# Side-chain replacements in a nanobody against a receiver domain

The target was the cyclic-phosphate processing Receiver domain-containing protein from Mycobacteriales, possibly a single domain of it.

Target sequence: MNLWVDNLRKPPDGWTWAKTSSGAIDALCFGMVERVSLDYNLGGDDTTRSVIRWMRENSVWPREIHVHCINPVRVELLTRFIDRYRK

Starting nanobody: QLQLQESGPGLVKPSETLSLTCTVSGGSVSDSNYSWGWIRQPPGKGLEWIGHINHSRSTFYNPSLENRVTISVDTSKNQFSLKLSSVTAADTAVYYCARGRPGRSENPNAPRVYRGQGTLVTVSS

The site centered on the target helix carrying S22, G23, I25, D26, A27, C29 and F30. Around it lay the target's M1, G14 to A18, M32, W54, N58 and V60. The surface was largely nonpolar, with the acidic D26 in its midst.

Numbering runs sequentially along each chain and follows no antibody scheme. Every structure and outcome here was computed, and none was measured in a laboratory.

## 1. Y61I

Binder Y61, in CDR2, only grazed target T16. Given Y61I, the variant was expected to fall short of the starting design in binding. It could not be placed reliably, so contacts did not explain the loss. The start remained the working design, the one on which each replacement was made.

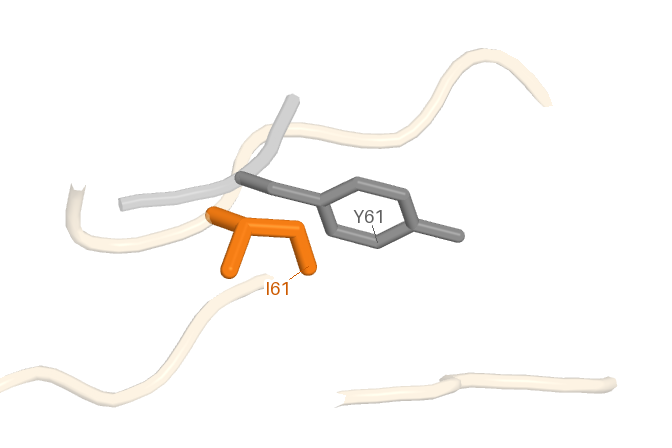
Y61I, with the old side chain gray and the new one orange; target residues, blue in other close-ups, were too distant to draw. Here and below, any dashes link polar atoms that lie close in one sampled model; the text counts only contacts that most of the models share.

## 2. H52Y

Binder H52, in CDR2, lay against target D26, A27 and F30 and hydrogen-bonded to the D26 backbone. Per the model, H52Y probably lowered affinity. No dependable structure emerged, but the longer tyrosine may not have fitted where histidine met the helix.

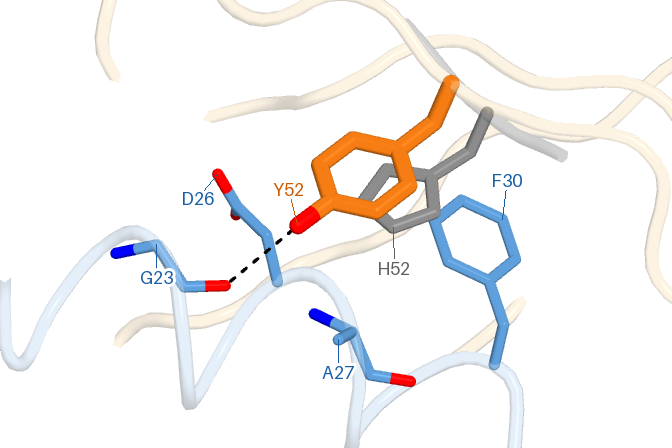
H52Y beside target G23, D26, A27 and F30.

## 3. A98Y

Binder A98, in CDR3, rested against target F30. The A98Y variant was predicted to bind far less tightly than the working design. Its placement was uncertain. A ring in place of a methyl group probably claimed space that F30 needed.

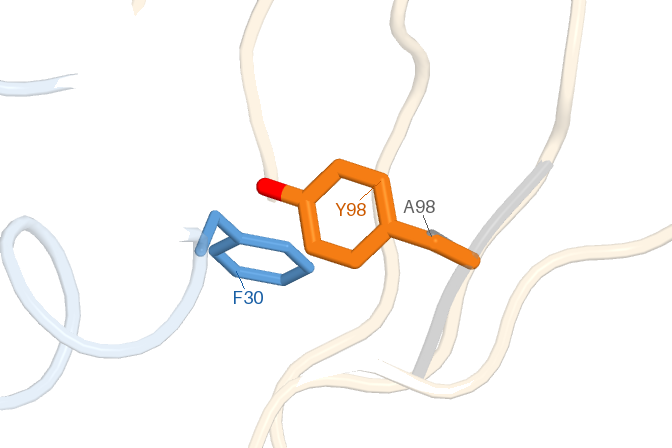
A98Y laid onto the earlier design's pose, with target F30.

## 4. G100W

Binder G100, in CDR3, brushed target C29 and F30. Computationally, the binder carrying G100W bound much less favorably than the working design. The new contacts were unresolved. Glycine permits close approach and unusual backbone angles, and tryptophan could have cost either.

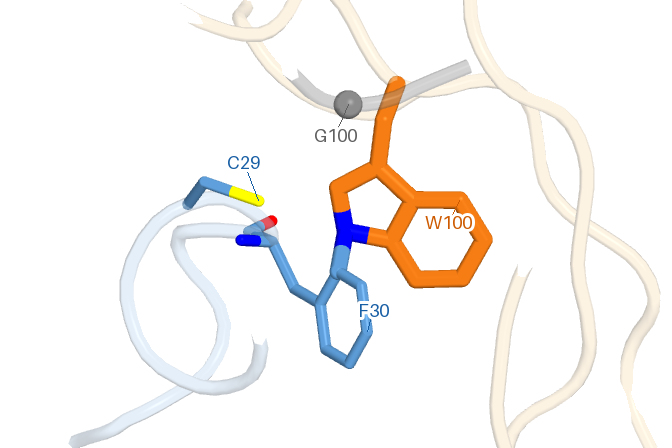
G100W beside target C29 and F30.

## 5. G100L

Leucine, a smaller nonpolar residue, next replaced the glycine bordering target C29 and F30. For the G100L variant, modelled binding was far worse. No reliable arrangement was found, but the trouble seemed to extend beyond aromatic rings.

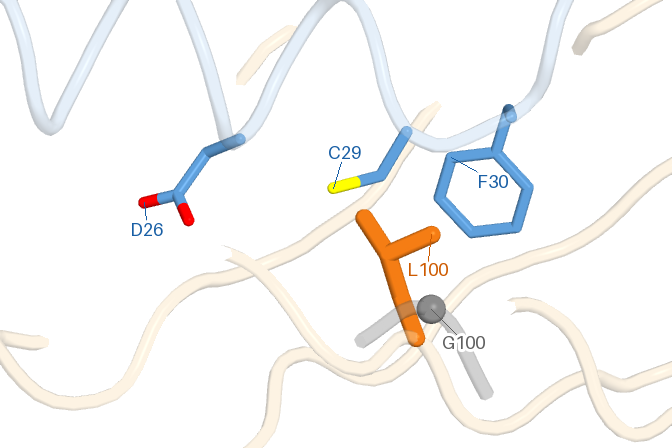
G100L beside target D26, C29 and F30.

## 6. G100F

Phenylalanine can stack with other rings, and binder G100 lay just within reach of target F30. Given G100F, the variant was expected to fall far short of the working design. With its pose unsettled, there was no evidence of stacking, and bulk was again the likely problem.

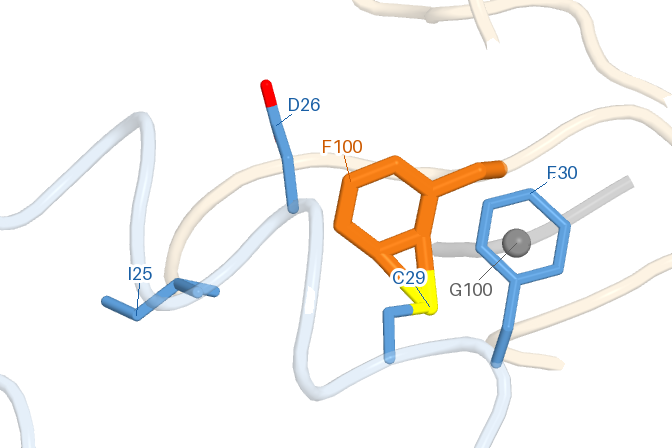
G100F beside target I25, D26, C29 and F30.

## 7. S56K

Binder S56, in CDR2, had no lasting contact with the target. Per the model, S56K probably left affinity about unchanged. Lysine found no steady partner either and presumably stayed in solvent. Serine was retained.

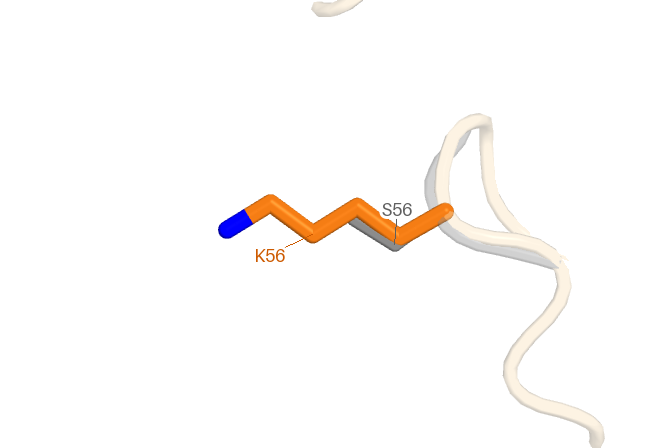
S56K, with no target residue near enough to draw.

## 8. H52K

Lysine replaced the binder histidine that met target D26, A27 and F30. The H52K variant was predicted to bind far less tightly than the working design. Its contacts could not be assigned. A positive charge near D26 apparently could not substitute for a compact ring.

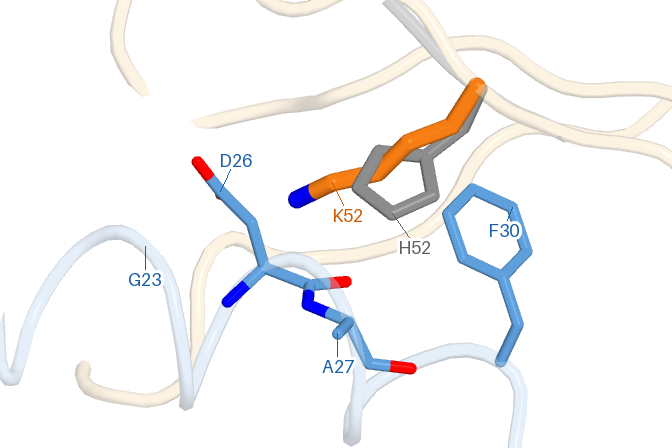
H52K laid onto the earlier design's pose, with target G23, D26, A27 and F30.

## 9. H52W

Tryptophan, like histidine, has a ring NH, and binder H52 had hydrogen-bonded to the backbone of target D26. Computationally, the binder carrying H52W bound less favorably than the working design. The geometry remained doubtful, though the ring was plausibly too large, as with tyrosine.

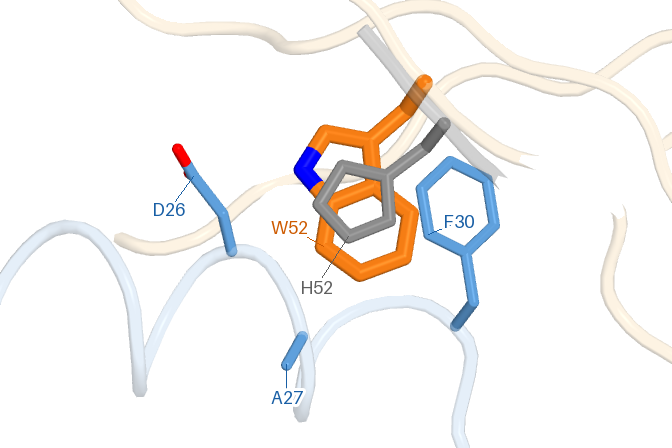
H52W beside target D26, A27 and F30.

## 10. G100D

A short acidic side chain was introduced where binder G100 skimmed target C29 and F30. For the G100D variant, predicted binding was worse. No trustworthy pose resulted. The loss was milder than with the bulkier residues, which suggested that size mattered, although charge beside a nonpolar patch may also have hurt.

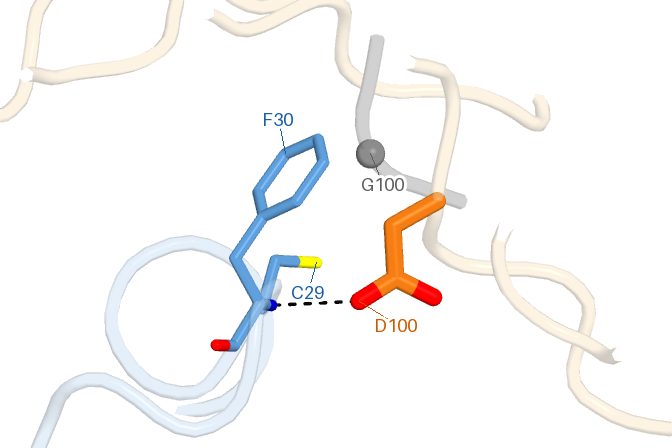
G100D beside target C29 and F30.

## 11. F60L

Binder F60, in CDR2, leaned on G23 of the target helix. Given F60L, the variant was expected to far surpass the working design in binding, and it became the new working design.

L60 lay against T16 on a target strand instead, while binder R112 lost its hydrogen bond to the backbone of target C29. The smaller, more flexible leucine may have let the surfaces seat together better, though the contacts alone hardly explained so large a gain.

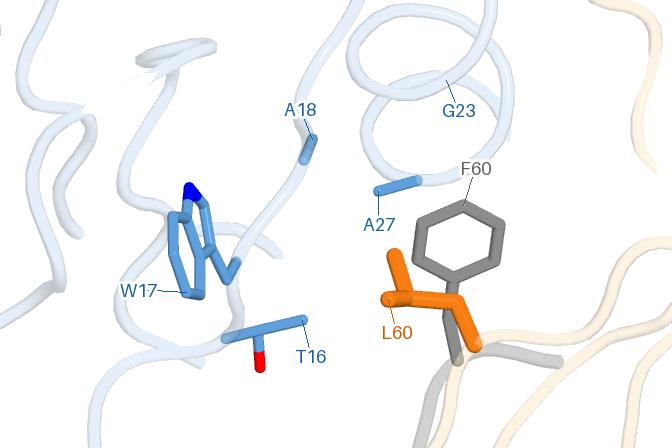
F60L beside target T16, W17, A18, G23 and A27.

## 12. P102R

Binder P102, in CDR3, touched target I25, D26 and C29, and its backbone hydrogen-bonded to target W54. Per the model, P102R probably boosted affinity, and it was carried forward.

Arginine kept those contacts and added a salt bridge to D26 and a hydrogen bond to target S22. Binder S35 and N54 also settled against D26. The gain could have come from the polar contacts or from releasing proline's constraint on the loop.

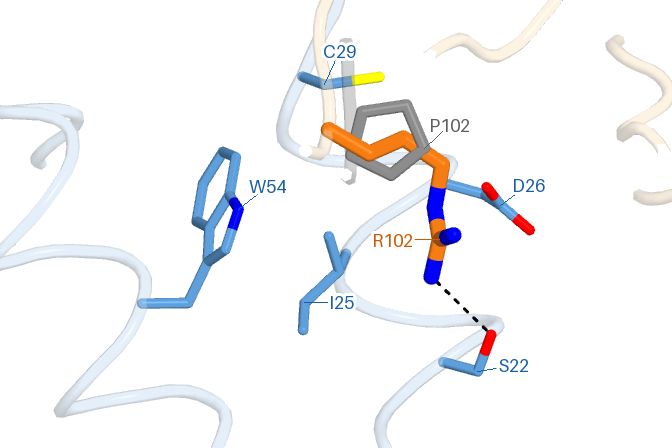
P102R beside target S22, I25, D26, C29 and W54.

## 13. S35V

Binder S35, in CDR1, now sat against target D26 and F30. The S35V variant was predicted to bind more tightly than the working design and took its place.

Valine held both contacts and also reached target C29, probably suiting this nonpolar patch better than a hydroxyl did. Binder N54 and R102 lost their close packing with D26, though the salt bridge remained, and the R102 hydrogen bond moved to the backbone of target S22.

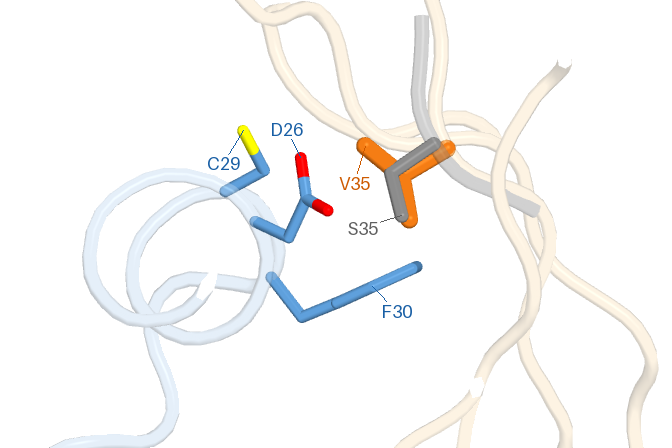
S35V beside target D26, C29 and F30.

## 14. G100K

In the updated working design, binder G100 still made only glancing contact with target C29 and F30. Computationally, the binder carrying G100K bound much less favorably. It could not be positioned with confidence, and even a flexible long chain seemed to lack room here.

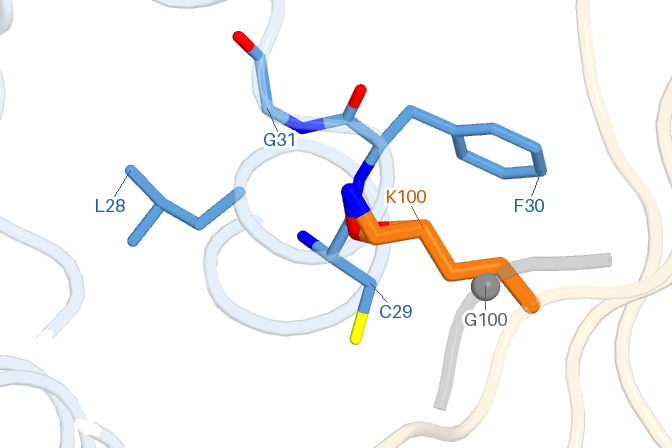
G100K beside target L28, C29, F30 and G31.

## 15. G100A

Alanine added a methyl group to the same glycine near target C29 and F30. For the G100A variant, modelled binding was about the same. A100 fitted against both residues, but binder A98 lost contact with F30, so the effects may have cancelled. Glycine stayed.

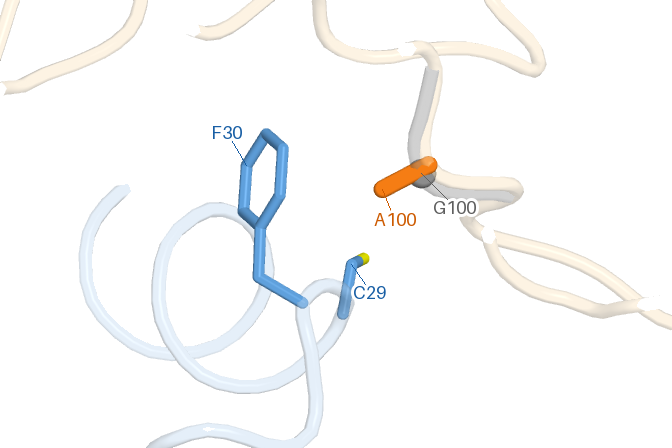
G100A beside target C29 and F30.

## 16. W36M

Binder W36, in CDR1, scarcely reached target F30. Given W36M, the variant was expected to roughly equal the working design in binding. Methionine's contact was just as marginal, suggesting that this side chain contributed little to the interface. Tryptophan was kept.

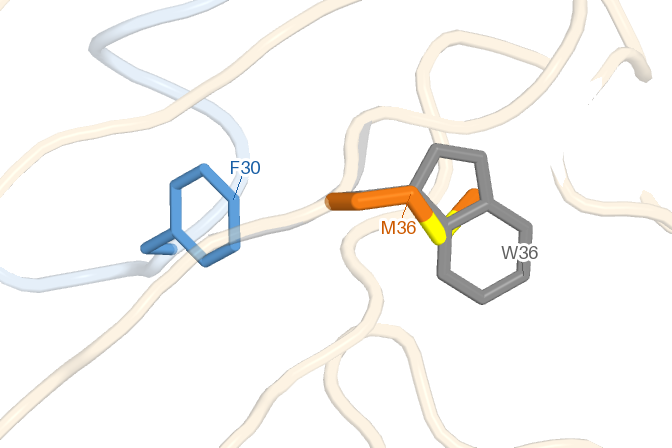
W36M with target F30.

## 17. R102T

Binder R102 formed a salt bridge with target D26, touched C29 and hydrogen-bonded to the S22 backbone, while its own backbone bonded to target W54. Per the model, R102T probably made little difference to affinity.

Threonine gave up the D26 and S22 interactions but lay against target I25 and C29 and kept the W54 bond. The salt bridge therefore appeared dispensable. The working design retained arginine.

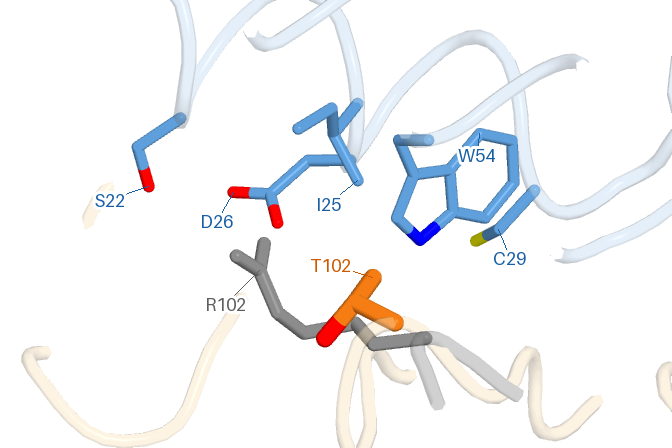
R102T beside target S22, I25, D26, C29 and W54.

## 18. R102M

Methionine next replaced the arginine that engaged target S22, D26, C29 and W54. The R102M variant was predicted to bind less tightly than the working design.

Methionine made the same contacts as threonine, so the missing salt bridge alone could not explain the loss. Binder V35, however, no longer touched target C29. A long nonpolar chain may have disturbed that packing without offering arginine's polar contacts in return.

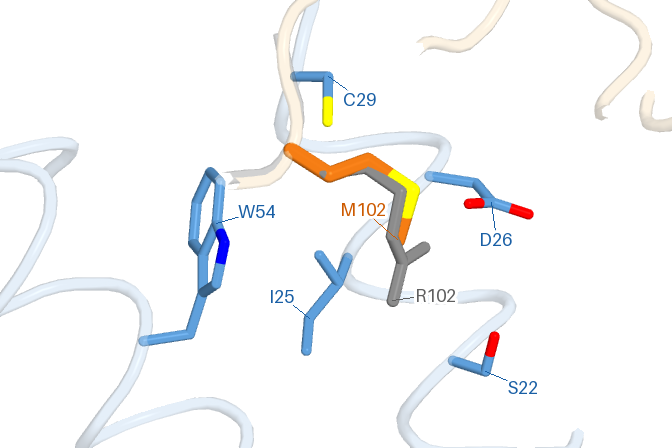
R102M beside target S22, I25, D26, C29 and W54.

## 19. G37S

Binder G37, in CDR1, lay at the fringe of target F30. Computationally, the binder carrying G37S bound comparably to the working design. Serine made fuller contact with F30, but a small polar group presumably gained little against that ring. It was not adopted.

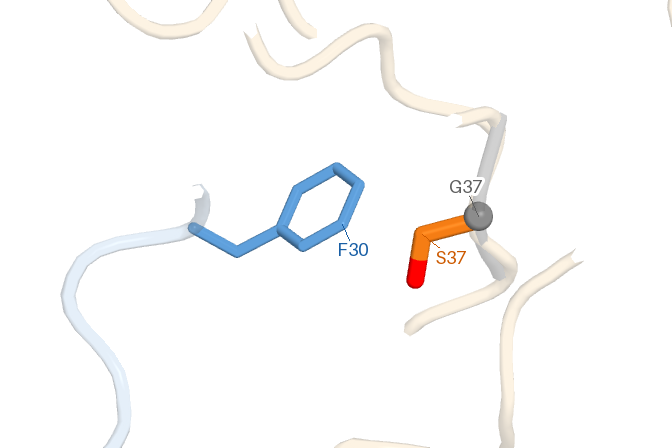
G37S with target F30.

## What the predictions favored

The best design overall carried S35V/F60L/P102R. It was predicted to bind far better than the start, and its interface was modelled with confidence.

Final sequence: QLQLQESGPGLVKPSETLSLTCTVSGGSVSDSNYVWGWIRQPPGKGLEWIGHINHSRSTLYNPSLENRVTISVDTSKNQFSLKLSSVTAADTAVYYCARGRRGRSENPNAPRVYRGQGTLVTVSS

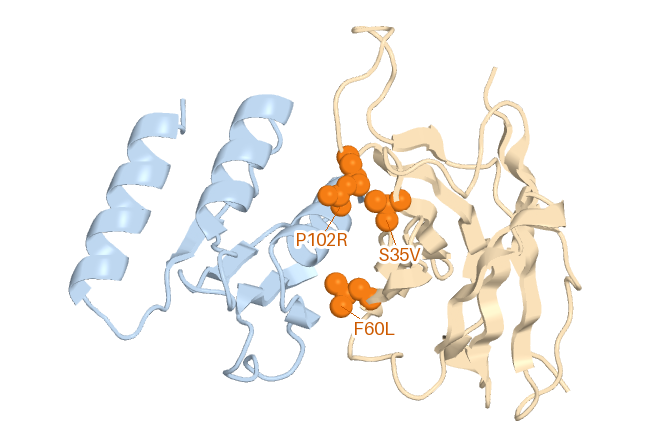
The final complex, with the target pale blue, the binder pale orange and the side chains that differ from the start as orange spheres.

The predictions favored compact side chains around the target helix. Binder V35, H52, A98 and V113 surrounded target F30, and binder N54 hydrogen-bonded to target D26. Position 35 preferred nonpolar valine to serine, and histidine outperformed every alternative tried at 52. Position 102 accepted either arginine, which paired with D26, or the short threonine, each with a backbone hydrogen bond to target W54.

Beside the helix, leucine at binder position 60, against target T16, gave the largest predicted gain. Framework residues I39, W49 and P63 covered target M1, G14 to T16 and M32, while binder R112 engaged target N58 and V60, although these binder positions were never varied.

The predictions argued against anything larger than alanine at binder position 100, tyrosine at 98, larger rings or lysine at 52, methionine at 102 and isoleucine at 61. Near target F30, a light contact was a poor sign of room to spare: small additions were tolerated, and bulky ones consistently lowered predicted binding.